# Side-chain swaps in a minibinder against an almond resistance protein

The target was a CC-NBS-LRR class disease resistance protein from almond (Prunus dulcis), possibly just one domain of it. Its site was largely helical, with exposed hydrophobic side chains bordered by charged ones.

Target sequence: MANLAKLEFAALDLSGDNYLSWVLDAKIHLRANGLGQTIVDENDASPEENAKAMIFLRRHIHEALKSEYVVVDEPLVLWKALGERYDHQRTVTLPRARYE

Starting minibinder, 79 residues: MSKELLKQFIKILPKNMKILGADEKVIEEIKEAFKNDDYESLVKIIEKEIEKYKESNEDFITWLLEDALEKVEKFIESQ

Structure prediction before any mutation:
Amino acid sequence: MANLAKLEFAALDLSGDNYLSWVLDAKIHLRANGLGQTIVDENDASPEENAKAMIFLRRHIHEALKSEYVVVDEPLVLWKALGERYDHQRTVTLPRARYE
Amino acid sequence: MSKELLKQFIKILPKNMKILGADEKVIEEIKEAFKNDDYESLVKIIEKEIEKYKESNEDFITWLLEDALEKVEKFIESQ
Repeated sequence: MANLAKLEFAALDLSGDNYLSWVLDAKIHLRANGLGQTIVDENDASPEENAKAMIFLRRHIHEALKSEYVVVDEPLVLWKALGERYDHQRTVTLPRARYE
Repeated sequence: MSKELLKQFIKILPKNMKILGADEKVIEEIKEAFKNDDYESLVKIIEKEIEKYKESNEDFITWLLEDALEKVEKFIESQ
């Protein structure tokens, strides 16, 4: 039986081109390690579970993203920040660089 | 990498090592090396710990330490 926790998958690219596939892969690996609740709203993950999930997520994102989010120490906070940045459903939503 | 960013990251490292069950003696050696700006020793301490945990297949603490090593080495290179 393959150990999904040890399978390699591509780190989240700075462009976000692989965001959706990265999300699916990250969820699978977190669940395989018993860490699935760490990225769910209103979870009660332990300090150990949160630390392991942070370590995992940091290892699987681009170096520039690691640097940008270096002070984030909760996996749910990082997860939501990456979603805000990249989850645009095929279109980039400009940060109110408005049209007017 | 700036020293300020390294400082922020290094504050997290001892905490996570403790949570993951690392040897307190090693944690204190890391804290002391950083306090003394002894980055050569810090790299050597981290490298030794990585080797130990790779031998025991402790993935999360190995990954934590590899991330730390990368940050310290990049800081040294930026000097």

The binder's first helix lay against target Pro47, Glu48 and Lys52 and a loop carrying Val70, Val71 and Asp73. Its fourth helix covered target Leu35, Lys52 and Ile55 and formed salt bridges with Arg58, Arg59, Glu63 and Lys66.

Each mutant was made from the running best, initially the starting design, and compared with it. All structures and effects on binding described here were computed, not measured.

## 1. Trp63→Tyr and Lys74→Arg

Together, Trp63→Tyr and Lys74→Arg in the fourth helix were predicted to be strongly deleterious. Tyrosine still touched target Ile55 and Arg59 and added Lys6, while arginine kept the salt bridge to target Glu63. The contacts offered no clear explanation, although the smaller ring may have covered the surface less fully.

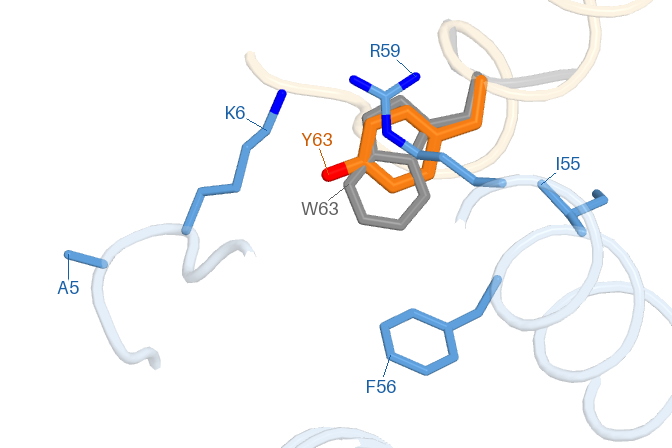
Binder Trp63→Tyr is shown with the old side chain gray, the new one orange, and target residues, including Ile55 and Arg59, blue. Here and below, any dashes link polar atoms that lie close in one sampled model; the text counts only contacts that most of the models share.

## 2. Trp63→Asp and Glu70→Ser

With Trp63→Asp and Glu70→Ser, the design was much less likely to bind, by the model. Tryptophan had rested on target Ile55 and Arg59, and glutamate had paired with target Lys66. The mutant could not be placed reliably, and losing either interaction might have contributed.

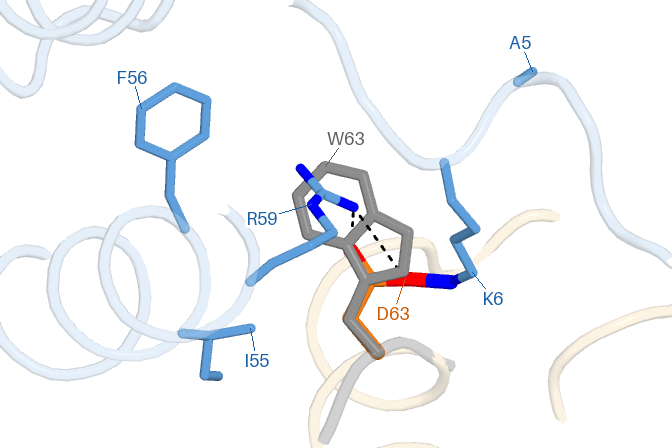
Binder Trp63→Asp appears beside target Ile55, Phe56 and Arg59.

## 3. Asn16→Phe and Ile19→Leu

The first-helix swaps Asn16→Phe and Ile19→Leu were predicted to be deleterious. Where asparagine had grazed target Ala51, phenylalanine reached Met54 and Asp73. Leucine kept target Pro47 but traded Glu48 for Ala51. Elsewhere, binder Glu70 and Lys71 lost their salt bridges, suggesting that the new packing came at the expense of the fourth helix's fit.

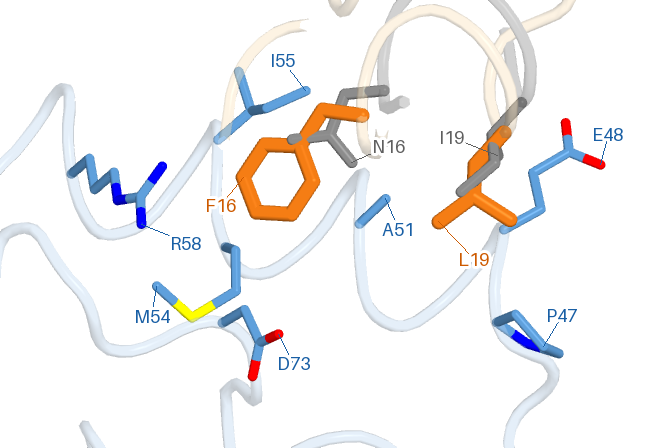
Binder Asn16→Phe and Ile19→Leu are drawn with target Pro47, Ala51, Met54 and Asp73.

## 4. Ile19→Phe

By the model, Ile19→Phe made binding far less likely. Isoleucine had sat against target Pro47 and Glu48, and no dependable arrangement emerged for the mutant. A rigid aromatic ring may have been too bulky for that spot.

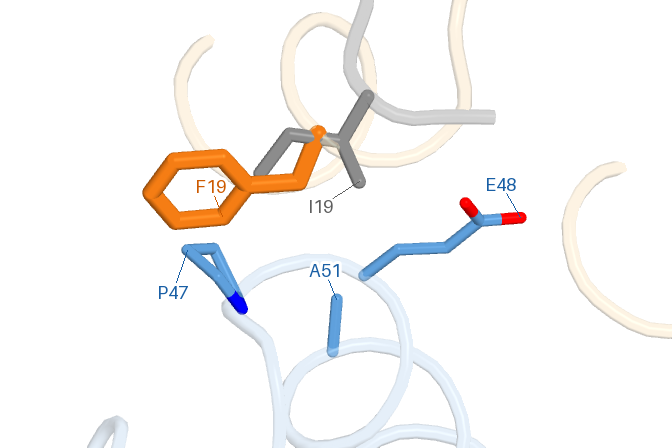
Binder Ile19→Phe is shown near target Pro47, Glu48 and Ala51.

## 5. Leu5→Phe and Leu64→Tyr

A strongly deleterious effect was predicted for Leu5→Phe with Leu64→Tyr. Binder Leu5 had only brushed target Val70, while binder Leu64 had leaned on target Ile55. Either larger side chain could have crowded the interface, but the complex was too uncertain to tell.

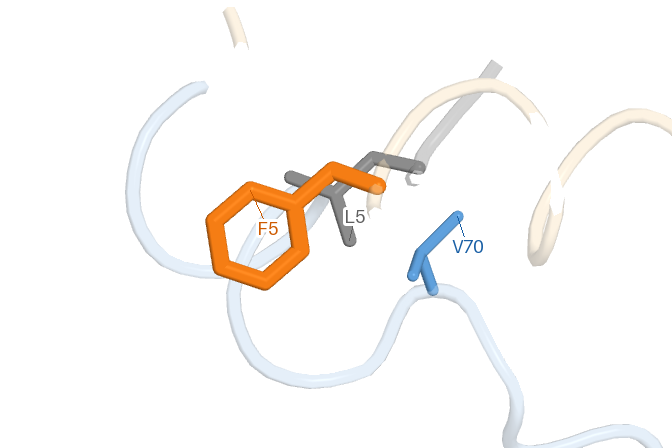
Binder Leu5→Phe appears next to target Val70.

## 6. Phe60→Tyr

Phe60→Tyr, in the fourth helix, was predicted to be beneficial, and this mutant became the running best. Phenylalanine had contacted target Leu35, Lys52 and Ile55, and tyrosine retained Leu35 and Lys52, so the contacts alone did not explain the gain. Tyrosine preserves the ring while adding a hydroxyl, which may have suited a partly polar setting.

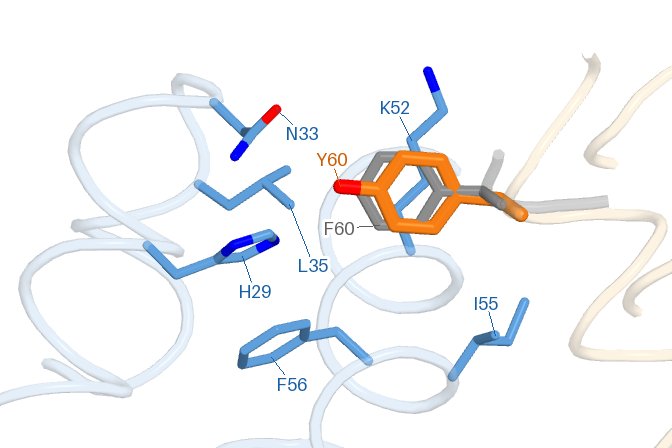
Binder Phe60→Tyr is drawn among target Asn33, Leu35, Lys52 and Ile55.

## 7. Asp59→Leu

The prediction for Asp59→Leu was neutral, and the swap was not kept. Aspartate had formed a salt bridge with target Lys6, whereas leucine found no lasting partner. That bridge probably contributed little, as is common for charge pairs exposed to water.

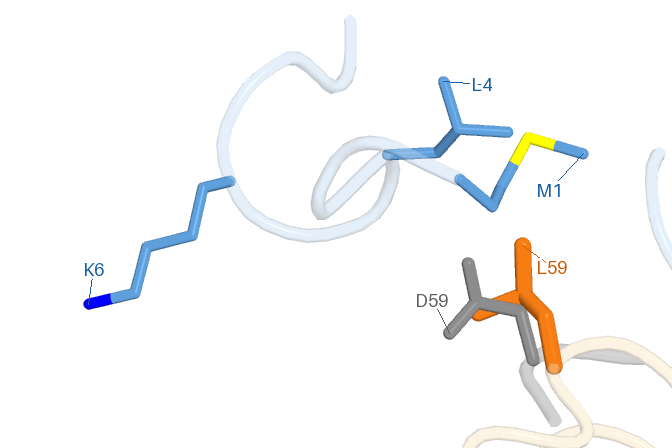
Binder Asp59→Leu is shown with target Met1, Leu4 and Lys6.

## 8. Tyr60→Phe and Trp63→Ile

Combining Tyr60→Phe with Trp63→Ile left the design far less likely to bind, by the model. Tyrosine had touched target Leu35 and Lys52, and tryptophan had spanned target Ile55, Phe56 and Arg59. The mutant's placement was unresolved. It undid the earlier gain and removed a broad ring, so both swaps plausibly cost something.

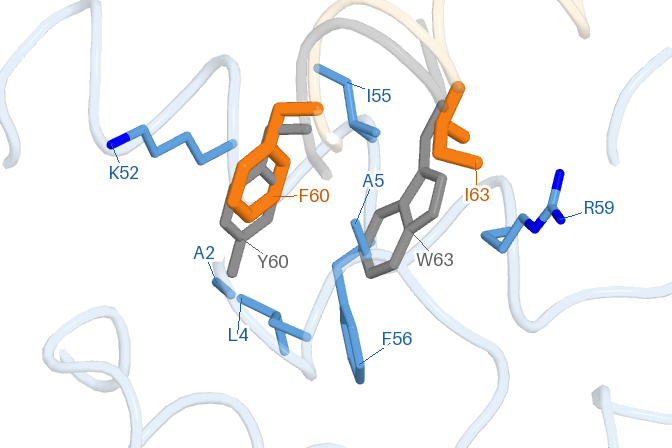
Binder Tyr60→Phe and Trp63→Ile appear with target Lys52, Ile55, Phe56 and Arg59.

## 9. Leu5→Lys and Ile19→Met

The pair Leu5→Lys and Ile19→Met was predicted to be highly deleterious. Lysine skimmed target Ser67 instead of Val70, and methionine held target Pro47 but lost Glu48. A new contact between binder Asp59 and target Lys6 did not compensate. Either a charge near the hydrophobic loop or looser packing by methionine could have been responsible.

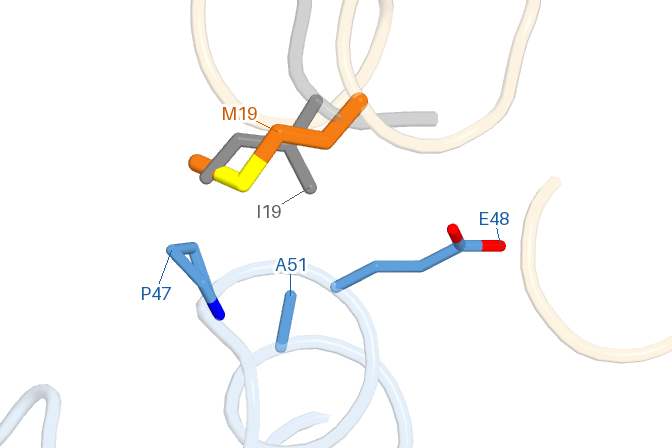
Binder Ile19→Met is drawn beside target Pro47, Glu48 and Ala51.

## 10. Trp63→Gln

On its own, Trp63→Gln made binding much less likely in the model. Glutamine still reached target Ile55 and Arg59, but no longer Phe56. This single swap suggested that the broad indole ring mattered: it can shield hydrophobic surface and lie against arginine in ways a slim amide cannot. The tyrosine, aspartate and isoleucine mutants were consistent with that reading.

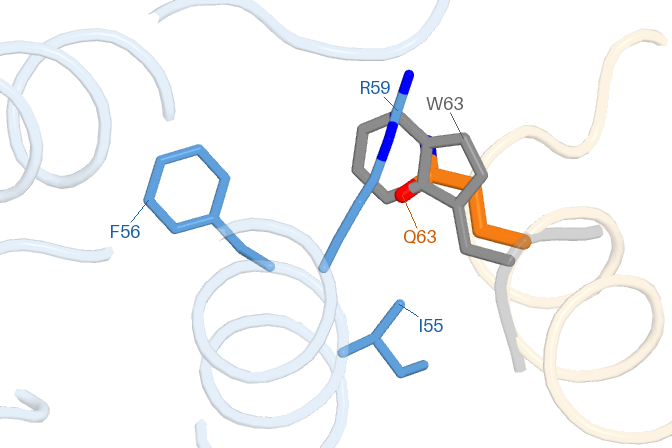
Binder Trp63→Gln is shown against target Ile55, Phe56 and Arg59.

## 11. Gln8→Ser and Tyr60→Thr

Gln8→Ser plus Tyr60→Thr was predicted to be severely deleterious. Glutamine had met target Val71, and tyrosine had met target Leu35 and Lys52. The shorter replacements may have failed to reach those partners, though there was no trustworthy structure to check.

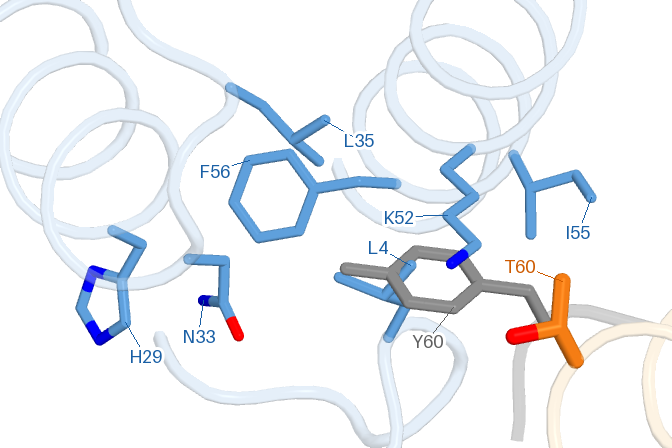
Binder Tyr60→Thr appears among target Leu35, Lys52 and Ile55.

## 12. Tyr60→Met

The Tyr60→Met mutant was far less likely to bind, by the model. Methionine kept target Lys52 and exchanged Leu35 for Ile55, while binder Trp63 gained target His60. Hydrophobic character alone was apparently insufficient at binder position 60, where a flat ring may have fitted better than a flexible chain.

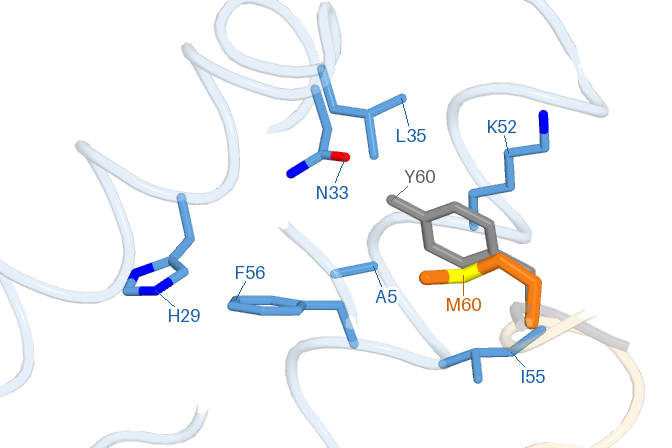
Binder Tyr60→Met is drawn with target Leu35, Lys52 and Ile55.

## 13. Tyr60→Trp and Asp67→Gln

For Tyr60→Trp with Asp67→Gln, the prediction was strongly deleterious. No convincing bound arrangement was found. Tryptophan may have been too large for tyrosine's place by target Leu35 and Lys52, and glutamine lacked the charge that had paired with target Arg58. The two effects could not be separated.

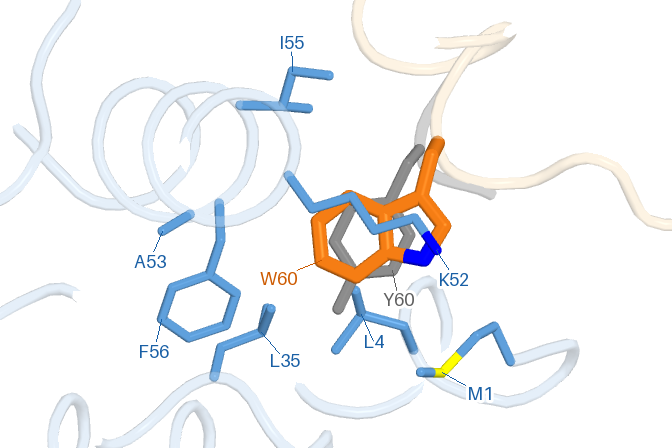
Binder Tyr60→Trp is shown near target Leu35, Lys52 and Phe56.

## 14. Glu70→Asp

Glu70→Asp left the design about as likely to bind, by the model, and was not carried forward. The shorter acid lost the salt bridge to target Lys66 and stayed near the like charge of target Glu63, while binder Leu5 settled onto target Val70. The bridge was perhaps worth little, or the new packing offset its loss.

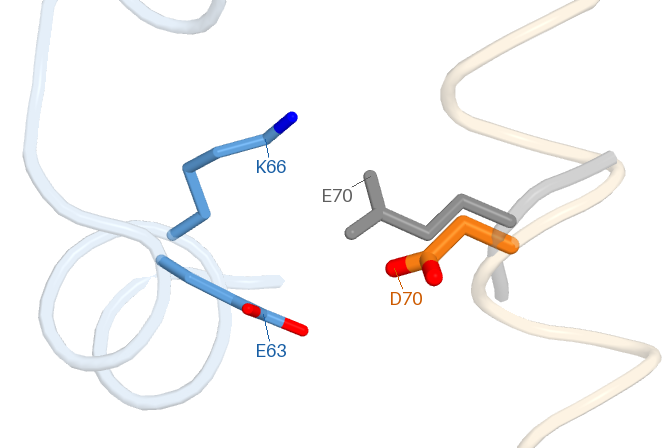
Binder Glu70→Asp appears with target Glu63 and Lys66.

## 15. Pro14→Ala and Lys15→Arg

Pro14→Ala and Lys15→Arg were jointly predicted to be beneficial, and both entered the running best. Neither proline nor alanine made steady contact with the target, and arginine preserved lysine's salt bridge to target Asp73. Binder Trp63 lost its contact with target Phe56. Removing proline may have steadied the first helix, or arginine may have engaged the acid better, but neither swap was tested alone.

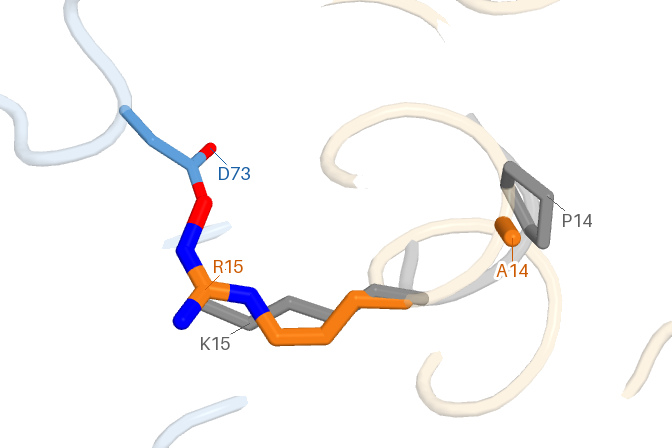
Binder Pro14→Ala and Lys15→Arg are drawn with target Asp73.

## 16. Lys71→Val

By the model, Lys71→Val made the design more likely to bind, so it joined the running best. Lysine had bridged to target Glu63 and touched Val70, but also lay near the positive Arg58. Valine kept only the contact with target Val70. Binder Leu5 gained target Val71, and binder Glu70 no longer sat close to target Glu63. Relief of charge repulsion plausibly outweighed the lost bridge.

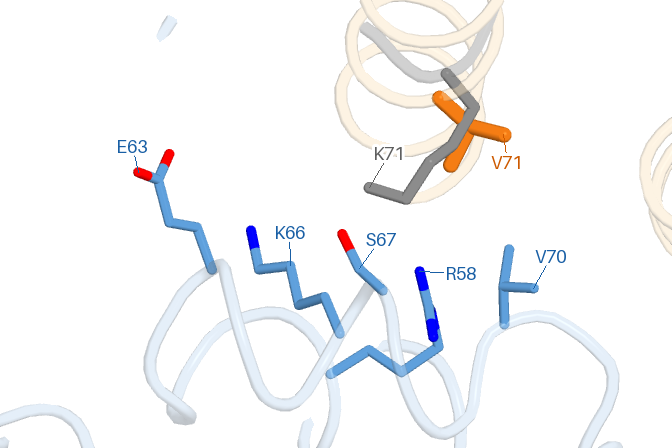
Binder Lys71→Val is shown among target Arg58, Glu63, Lys66 and Val70.

## 17. Leu64→Met

Leu64→Met was predicted to be neutral and was not retained. Methionine rested on target Ile55 as leucine had, and binder Asn16 gained contact with target Ala51. One nonpolar side chain seemingly stood in for another of similar size.

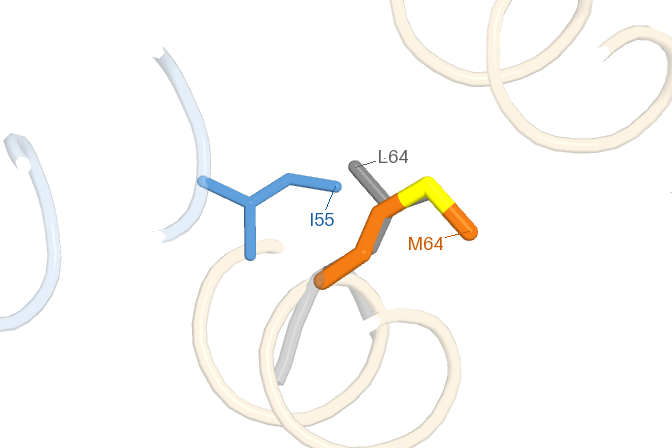
Binder Leu64→Met appears beside target Ile55.

## 18. Leu64→Ala

With Leu64→Ala, modelled binding was about as likely as before, and the running best stood. Even alanine touched target Ile55, and binder Asn16 again met target Ala51. Leucine's extra bulk therefore seemed to add little here.

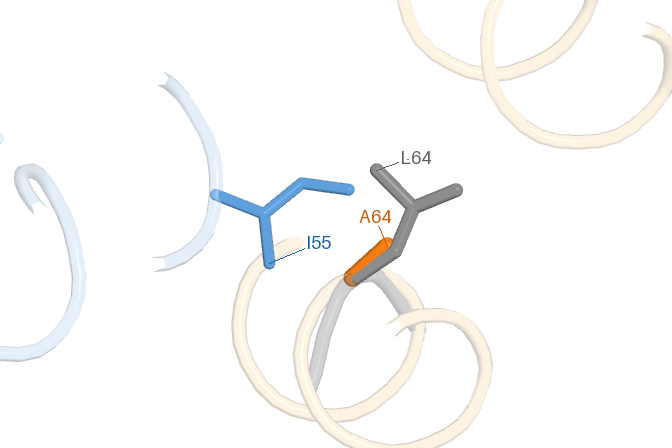
Binder Leu64→Ala is drawn next to target Ile55.

## The final design and the target's preferences

The overall best was mutant 16, carrying Pro14→Ala, Lys15→Arg, Phe60→Tyr and Lys71→Val. By the model, it was far more likely to bind than the starting design, and its interface was predicted with confidence.

Final sequence: MSKELLKQFIKILARNMKILGADEKVIEEIKEAFKNDDYESLVKIIEKEIEKYKESNEDYITWLLEDALEVVEKFIESQ

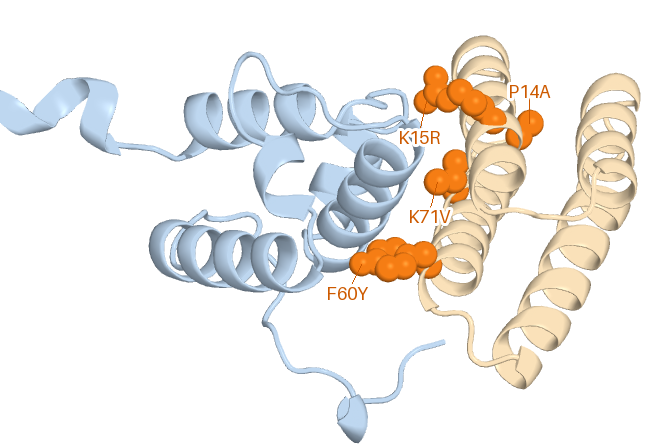
The whole final complex is shown with the target pale blue, the binder pale orange and the side chains that differ from the start as orange spheres.

The predictions favored two aromatic anchors on the binder's fourth helix: Tyr60, which finally lay on target Lys52 and Ile55, and Trp63, on target Ile55 and Arg59. Tyrosine outdid phenylalanine and methionine at position 60, and every mutant lacking Trp63 fared much worse. Binder position 64 accepted small or medium nonpolar side chains.

Around these anchors, the predictions favored an uncharged valine at binder position 71 against target Val70, isoleucine at 19 against target Pro47 and Glu48, and binder Ala14 together with Arg15, the latter facing target Asp73. Binder Glu66, Asp67, Glu70 and Lys74 paired with target Arg59, Arg58, Lys66 and Glu63, respectively, although not every salt bridge appeared necessary.

The changes to avoid, by these predictions, were replacing either anchor, putting an aromatic ring at binder position 19, and placing a positive charge at binder position 71, beside target Arg58.